Student: How does a binder grip a mostly helical surface where greasy side chains sit among acids and amides? The target is a universal stress protein from Brachymonas, and the binder is a 69-residue minibinder.

Target: MKILIAIDGSQVSHHEVQHALQLVRNGLQASFVLANVQEAPSTYERLTAQGNEEMLANVAFGAGTDALAESVRLIEQAGVSYITEVISSGNPAQSIIELVHLHGCNLIITGTRAQSRLRNVLGGSVSRELIDDAPVPVLVVKLPDPILSEP

Starting binder: QKRYEEADEEQYKEFLKKIKEFFKEADFSDKEEMEEFLNFIRRYKRYYKPYFDTGELDKLEKEILKKLQ

In silico complex, binder last:
């Protein structure tokens, strides 16, 4: 069984990995695809880069690699087979679905974030798009207090 | 090799100059844009930290956080 875990490096990503590892401890034979999708460069990044696409890609790859680092450490300690995928720019939900097809994944594990008014589209909309559009089952991991995390 | 190191440091100084210009012209009443600017500083601070002193980026980050309160 191949499981894609959608990881943004937040606290919910830790819970996603712990739940995935608990399934394996309970007898599931699985390997993981650890996916991080970086959004398109901001206006500030584009103005600063001045067409330096290599810098934009390297910054995104570094941020994505850092977002995956703790998850990789936990999975390596558990001795479970995995690969990593950092997508340097794109629509997050569509990129995840493309990775599901590319790797033949059977399940997606994703998190919901507490919605904030300033980042609602970026965080909350990805998990909802996956629920609506993914070609495989989606396991959604929650944080306990989305209402209490208002700006 | 030596040329790469000099160009990297000059490129970092030019980057800092551009960031300070953005800070001077920033509209802190637009919270969404300021959070994007803050995220941008943090991403590049992480990228440059192994190679250069990022103290100037730390100061700018602190100033943005004060203005967003």
């Amino acid at each position: 069984m191949k499981i894609l875990i959608a990881i943004d490096g937040s606290q919910v990503s830790h819970h996603e990995v712990q739940h995935a590892l608990q399934l394996v401890r309970n007898g599931l034979q699985a390997s993981f695809v650890l996916a991080n999708v970086q959004e398109a460069p901001s206006t500030y990044e584009r103005l600063t880069a001045q067409g330096n696409e290599e810098m934009l890609a390297n910054v995104a790859f570094g941020a994505g690699t850092d977002a995956l680092a703790e998850s990789v450490r936990l999975i390596e300690q558990a001795g479970v087979s995995y690969i990593t995928e950092v997508i340097s720019s794109g629509n997050p939900a569509q990129s995840i679905i493309e990775l599901v097809h590319l790797h033949g994944c059977n399940l997606i594990i994703t998190g919901t974030r507490a919605q904030s008014r300033l980042r609602n589209v970026l965080g909350g909309s990805v998990s909802r798009e996956l629920i609506d559009d993914a070609p495989v089952p989606v396991l959604v991991v929650k944080l306990p207090d989305p209402i209490l995390s208002e700006p | 090799q030596k040329r790469y190191e000099e160009a990297d440091e000059e490129q970092y100084k030019e980057f800092l100059k551009k960031i300070k210009e953005f800070f001077k012209e920033a509209d802190f009443s637009d919270k969404e844009e300021m959070e994007e600017f803050l995220n941008f500083i943090r991403r590049y601070k992480r990228y440059y930290k192994p190679y250069f002193d990022t103290g100037e980026l730390d100061k700018l980050e602190k100033e943005i956080l004060k203005k967003l309160q």

Tutor: It has to cover the greasy parts while leaving polar groups with partners or water. All structures and binding effects here come from computation, not measurement. Swaps are in the binder, the residues they touch are the target's, and the baseline is the best design so far.

Student: Are lysine 31 to methionine and glutamate 36 to leucine worth keeping? Lys31 has no steady contact, and Glu36 rests against Tyr44.

Tutor: Not especially; predicted binding barely changes, so the baseline stays. Leu36 still meets Tyr44, and Met31 finds no partner.

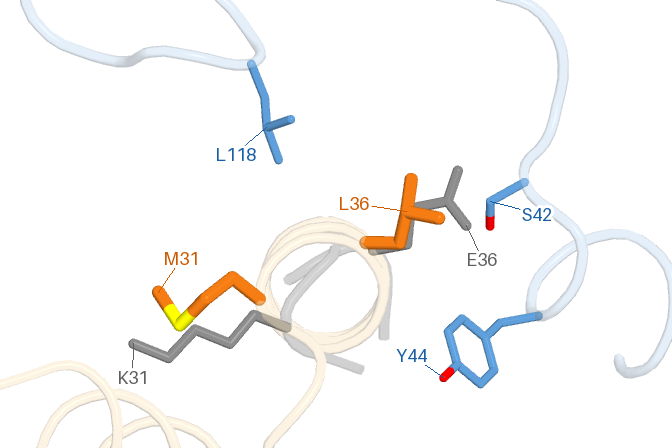
Glutamate 36 to leucine and lysine 31 to methionine near target Ser42, Tyr44 and Leu118, with old side chains gray, new ones orange and target residues blue. Dashes in these pictures mark polar contacts in a single prediction; only those that persist from model to model count as bonds in the text.

Student: Do lysine 18 to proline and phenylalanine 37 to leucine disrupt association? The originals touch Thr48 and Tyr44, respectively.

Tutor: Yes, predicted association suffers, and no reliable pose emerges. Proline may distort the first helix, though losing the ring could also matter.

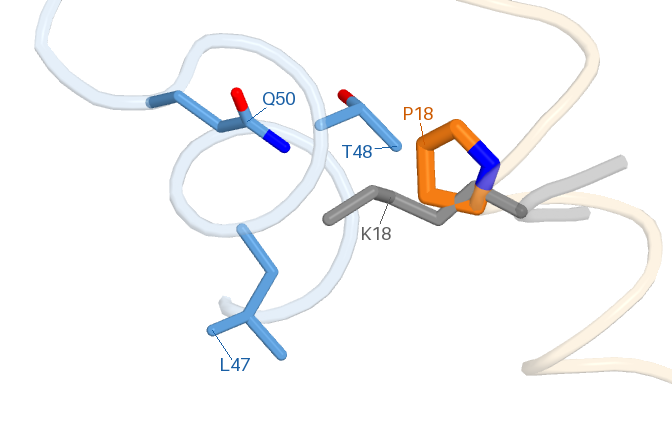
Lysine 18 to proline near target Leu47, Thr48 and Gln50.

Student: Do lysine 31 to valine and tyrosine 48 to serine undermine the baseline? Lys31 has no partner, and Tyr48 grazes Met55.

Tutor: Yes, the prediction worsens and the placement becomes uncertain. Such sparse contacts don't explain it, but both replacements favor helices less.

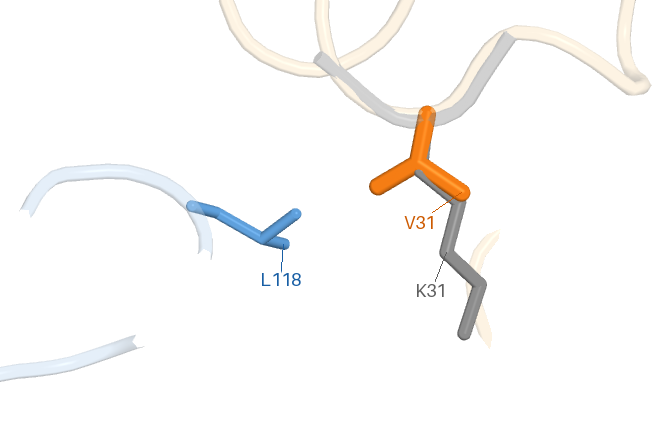
Lysine 31 to valine, overlaid on the earlier pose, near target Leu118.

Student: Do lysine 18 to phenylalanine and lysine 31 to proline leave affinity intact? Only Lys18 makes contact, at Thr48.

Tutor: No, predicted affinity drops, again without a trustworthy pose. A helical proline or the bulky ring could be responsible.

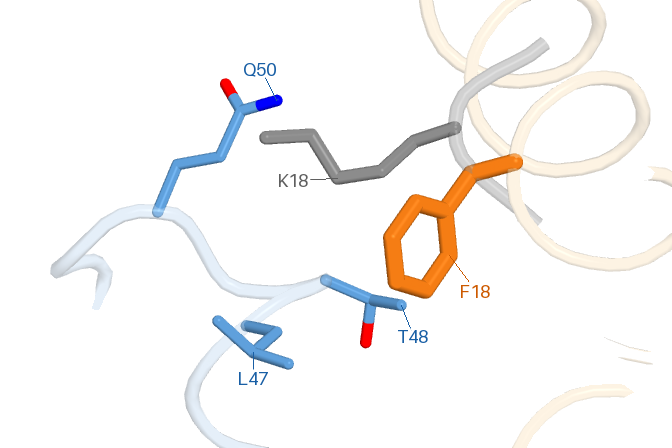
Lysine 18 to phenylalanine near target Leu47, Thr48 and Gln50.

Student: Are lysine 2 to leucine and phenylalanine 15 to glutamine worth adopting? Lys2 has no steady contact, while Phe15 lies against Thr48.

Tutor: Yes, predicted binding improves greatly, making this the baseline. Gln15 touches Thr48 and Met55 and hydrogen-bonds to Thr48's backbone, which a phenyl ring cannot do. That plausibly helps, though Leu2, still without a partner, arrives with it.

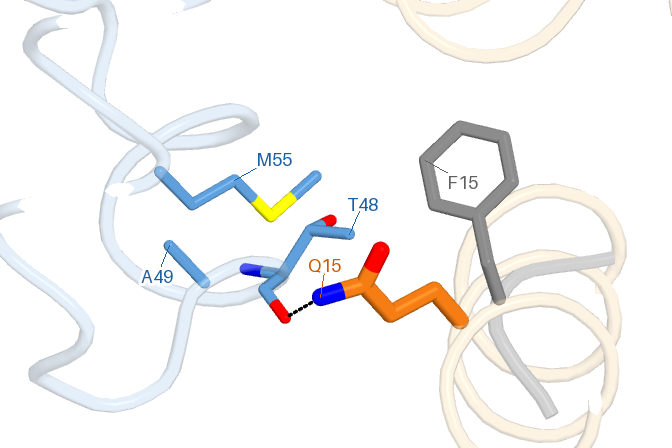
Phenylalanine 15 to glutamine near target Thr48, Ala49 and Met55.

Student: Do arginine 3 to proline, glutamate 36 to lysine and tyrosine 47 to phenylalanine disrupt association? Arg3 salt-bridges Glu54, Glu36 touches Ser42 and Tyr44, and Tyr47 covers Met55, Asn58 and Val59.

Tutor: Yes, modelled association weakens. Positions 3 and 36 lose their contacts, and Phe47 misses Asn58. The losses may add up, but none is isolated.

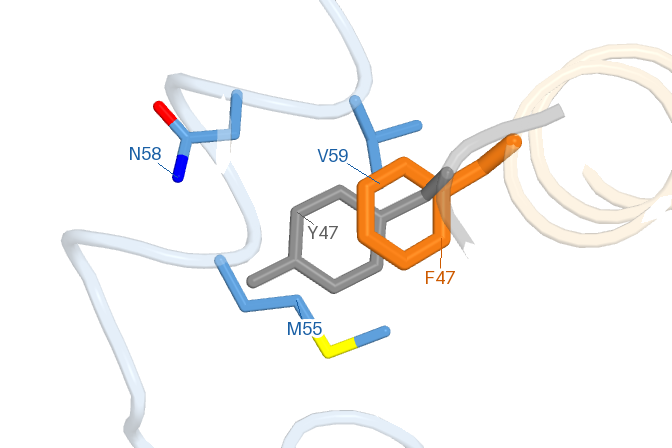
Tyrosine 47 to phenylalanine near target Met55, Asn58 and Val59.

Student: Do glutamate 6 to proline, arginine 43 to lysine and leucine 65 to isoleucine undermine the baseline? Only Arg43 makes steady contact, salt-bridging Glu45, hydrogen-bonding Gln38 and touching Val59 and Ala63.

Tutor: Yes, severely, in the prediction. Lys43 keeps the salt bridge and loses the Gln38 bond, but the other swaps could matter through the binder's shape.

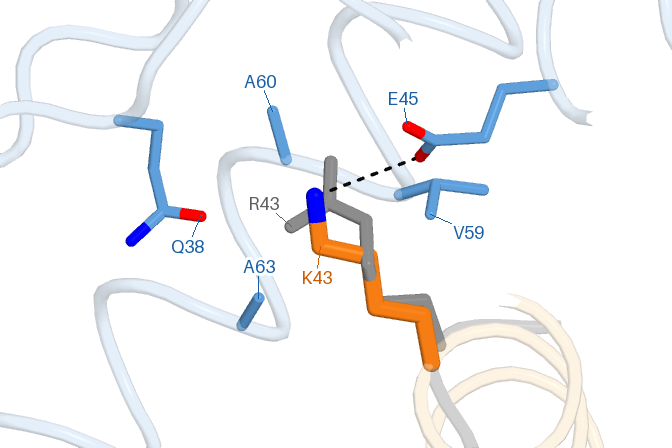
Arginine 43 to lysine near target Gln38, Glu45 and Val59.

Student: Is affinity intact after glutamine 15 to serine and phenylalanine 22 to arginine? Gln15 holds Thr48 and Met55, and Phe22 covers Tyr44 and Leu47.

Tutor: No, computed affinity falls sharply. Ser15 loses the backbone bond, and Arg22 touches only Tyr44. Serine is probably too short, and a charge may suit that greasy patch poorly.

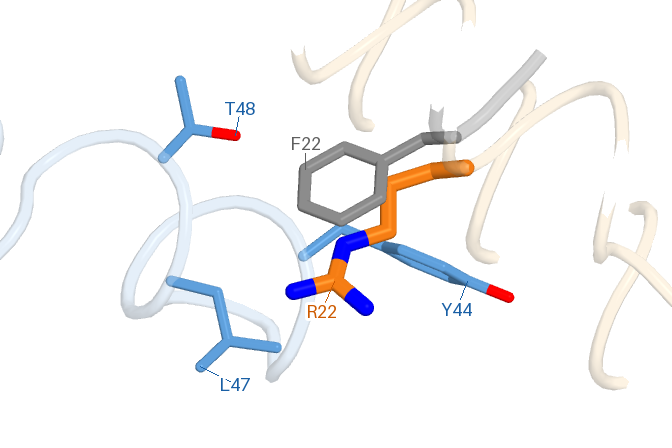
Phenylalanine 22 to arginine near target Tyr44, Leu47 and Thr48.

Student: Are arginine 3 to proline and phenylalanine 22 to leucine worth keeping? They replace the partners of Glu54 and of Tyr44 and Leu47.

Tutor: Yes, predicted binding improves, and both join the baseline. Pro3 has no steady contact, and Leu22 only brushes the patch, but binder Tyr44 gains a hydrogen bond to target Thr48. Perhaps the smaller side chain lets the helices settle differently.

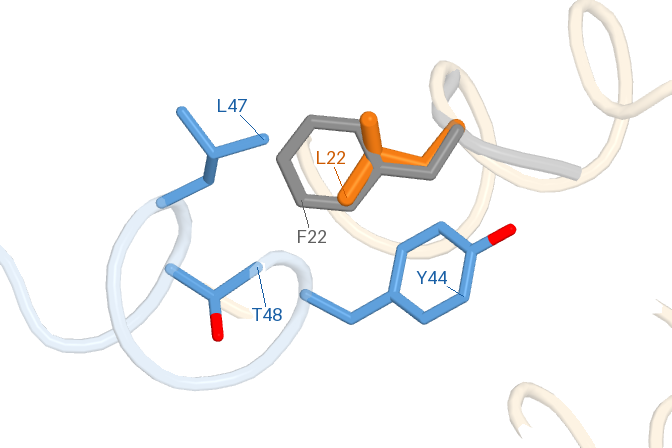
Phenylalanine 22 to leucine near target Tyr44, Leu47 and Thr48.

Student: Do arginine 43 to lysine and tyrosine 47 to phenylalanine disrupt association? Arg43 still bonds to Gln38 and Glu45, and Tyr47 covers Met55, Asn58 and Val59.

Tutor: Yes, predicted association is much weaker. The Gln38 bond and Phe47's contact with Met55 go, as do hydrogen bonds from binder Gln15 and Tyr44 to target Thr48. The pair may shift the whole interface.

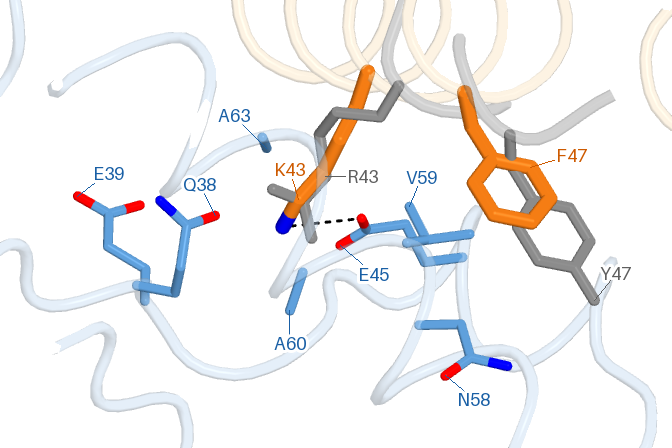
Arginine 43 to lysine and tyrosine 47 to phenylalanine near target Gln38, Glu45, Asn58 and Val59.

Student: Do alanine 7 to proline and lysine 18 to arginine undermine the baseline? Ala7 has no partner, and Lys18 hydrogen-bonds Gln50.

Tutor: No, they are predicted to build on it, and both stay. Arg18 keeps that bond and lies against Thr48 and Gln50. Binder Tyr4 gains target Asn58, Phe61 and Gly62, perhaps because Pro7 steadies its loop, although binder Tyr44 loses some contacts.

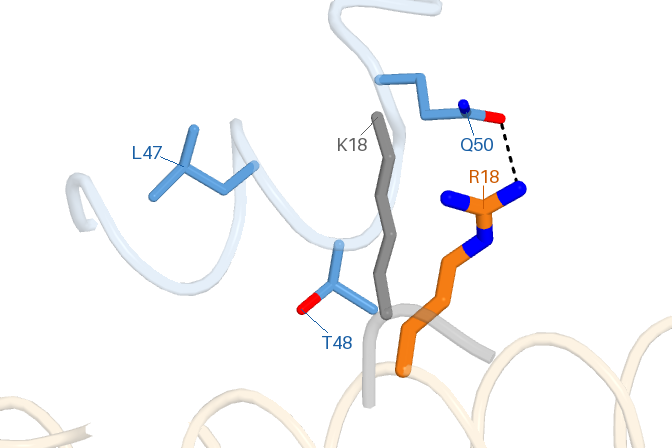
Lysine 18 to arginine near target Leu47, Thr48 and Gln50.

Student: Do arginine 43 to lysine and tyrosine 44 to valine leave affinity intact? Besides its Gln38 and Glu45 bonds, Arg43 now reaches the Glu39 and Ala40 backbone. Binder Tyr44 touches Glu45, Thr48 and Val59.

Tutor: No, expected affinity drops steeply. Lys43 keeps the salt bridge without those hydrogen bonds, and Val44 loses all steady contact, probably being too short to fill the ring's place.

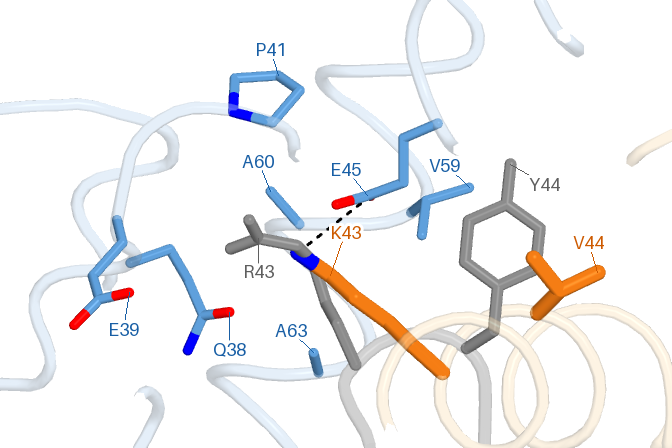
Arginine 43 to lysine and tyrosine 44 to valine near target Gln38, Glu45 and Val59.

Student: Are glutamate 36 to lysine, arginine 43 to lysine and lysine 49 to arginine worth adopting? Glu36 skims Ser42, Arg43 has that same network, and Lys49 salt-bridges Asp66.

Tutor: Yes, predicted binding improves, giving a new baseline. Lys36 grazes Tyr44, Lys43 bridges to Glu45 and touches Val59 and Ala60, and Arg49 both bridges to and rests against Asp66. Added positive charge may suit this acidic site. Arg43's extra hydrogen bonds appear dispensable in this combination.

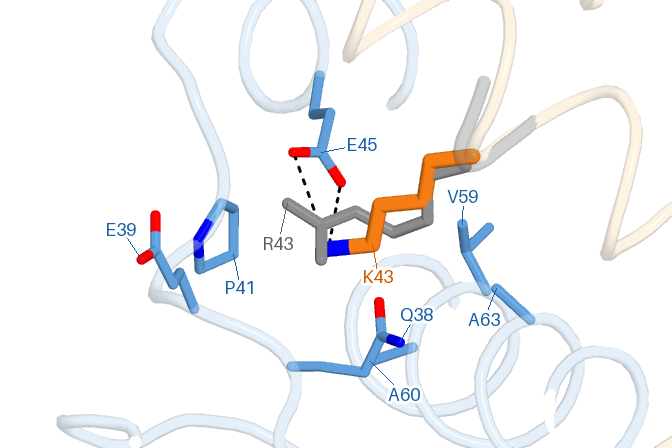
Arginine 43 to lysine near target Gln38, Glu45, Val59 and Ala60.

Student: Do glutamine 1 to serine and arginine 46 to glycine disrupt association? Gln1 brushes Phe61, while Arg46 bonds to Gly9's backbone, salt-bridges Asp66 and touches Ala63 and Ala67.

Tutor: No, predicted association is about the same, and the baseline stands. Ser1 loses contact and Gly46 barely reaches the target, so the contacts don't explain this tolerance.

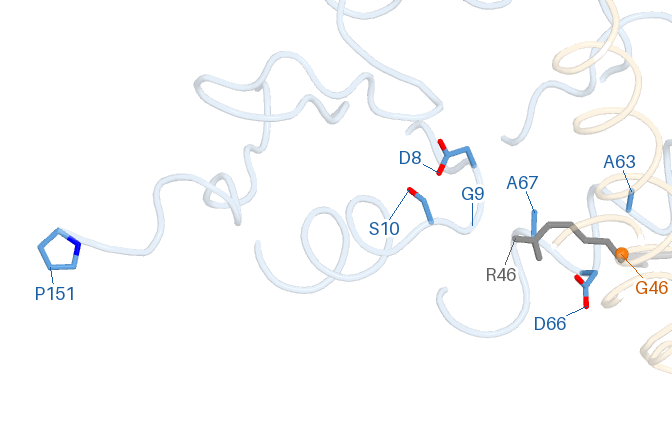
Arginine 46 to glycine near target Gly9, Ala63, Asp66 and Ala67.

Student: Do glutamate 5 to proline and tyrosine 47 to phenylalanine undermine the baseline? Glu5's backbone bonds to Asn58, and Tyr47 touches Asn58 and Val59.

Tutor: No, the variant keeps pace in the prediction, without replacing it. Those contacts survive and Phe47 adds Gly62, suggesting the hydroxyl is optional here.

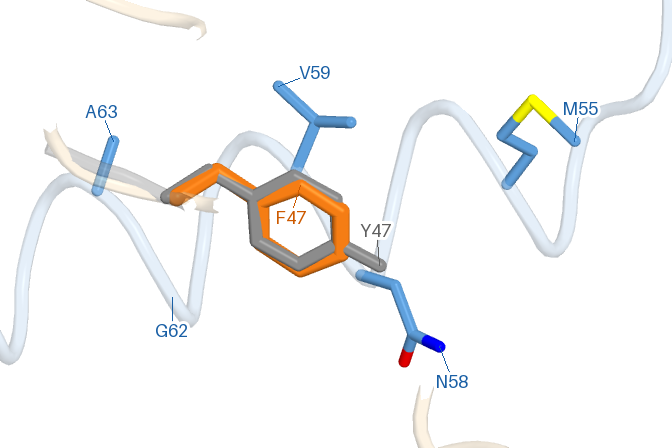
Tyrosine 47 to phenylalanine near target Asn58, Val59 and Gly62.

Student: Is affinity intact with arginine 18 to histidine and leucine 22 to methionine? Arg18 lies against Thr48 and bonds to Gln50, and Leu22 touches Leu47.

Tutor: No, predicted affinity falls heavily. His18 keeps the bond but loses the packing, and Met22 trades Leu47 for Tyr44. Poorer coverage of that helix is a plausible cause.

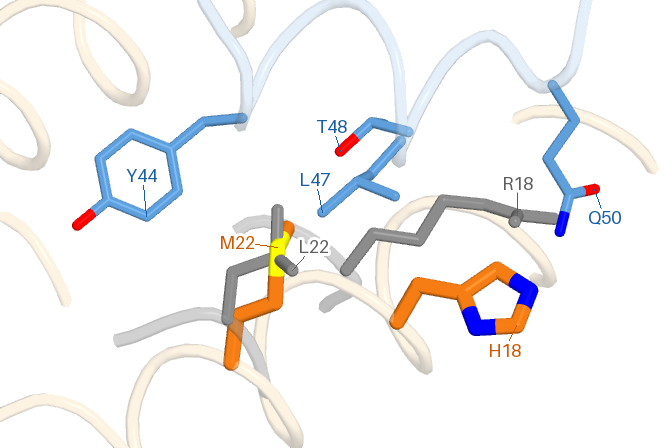
Arginine 18 to histidine and leucine 22 to methionine near target Tyr44, Leu47, Thr48 and Gln50.

Student: Which design is best overall?

Tutor: The baseline that gained Lys36, Lys43 and Arg49, also carrying Leu2, Pro3, Pro7, Gln15, Arg18 and Leu22. It has a confidently modelled interface and is predicted to bind far better than the start.

Final binder: QLPYEEPDEEQYKEQLKRIKELFKEADFSDKEEMEKFLNFIRKYKRYYRPYFDTGELDKLEKEILKKLQ

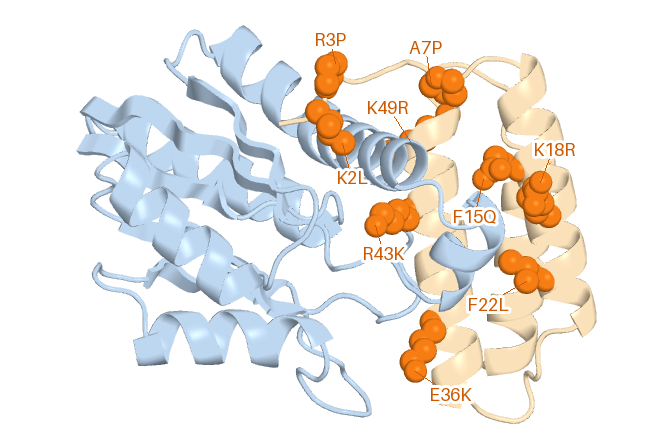
The final complex, with the target pale blue, the binder pale orange and changed side chains as orange spheres.

Student: So what does this target want?

Tutor: The predictions favor glutamine at binder position 15 for the backbone of target Thr48, arginine at 18 for Thr48 and Gln50, and leucine at 22 beside Leu47. Aromatic rings at binder positions 37, 40, 44 and 47 cover the target's surface from Tyr44 to Val59. Positive side chains at 43 and 49 pair with target Glu45 and Asp66, while binder Arg46 seems expendable.

The predictions disfavor variants with prolines inside helices, short side chains at 15 or 44, or a charge at 22. Since swaps always come in groups, each preference is an inference that depends on the surrounding design.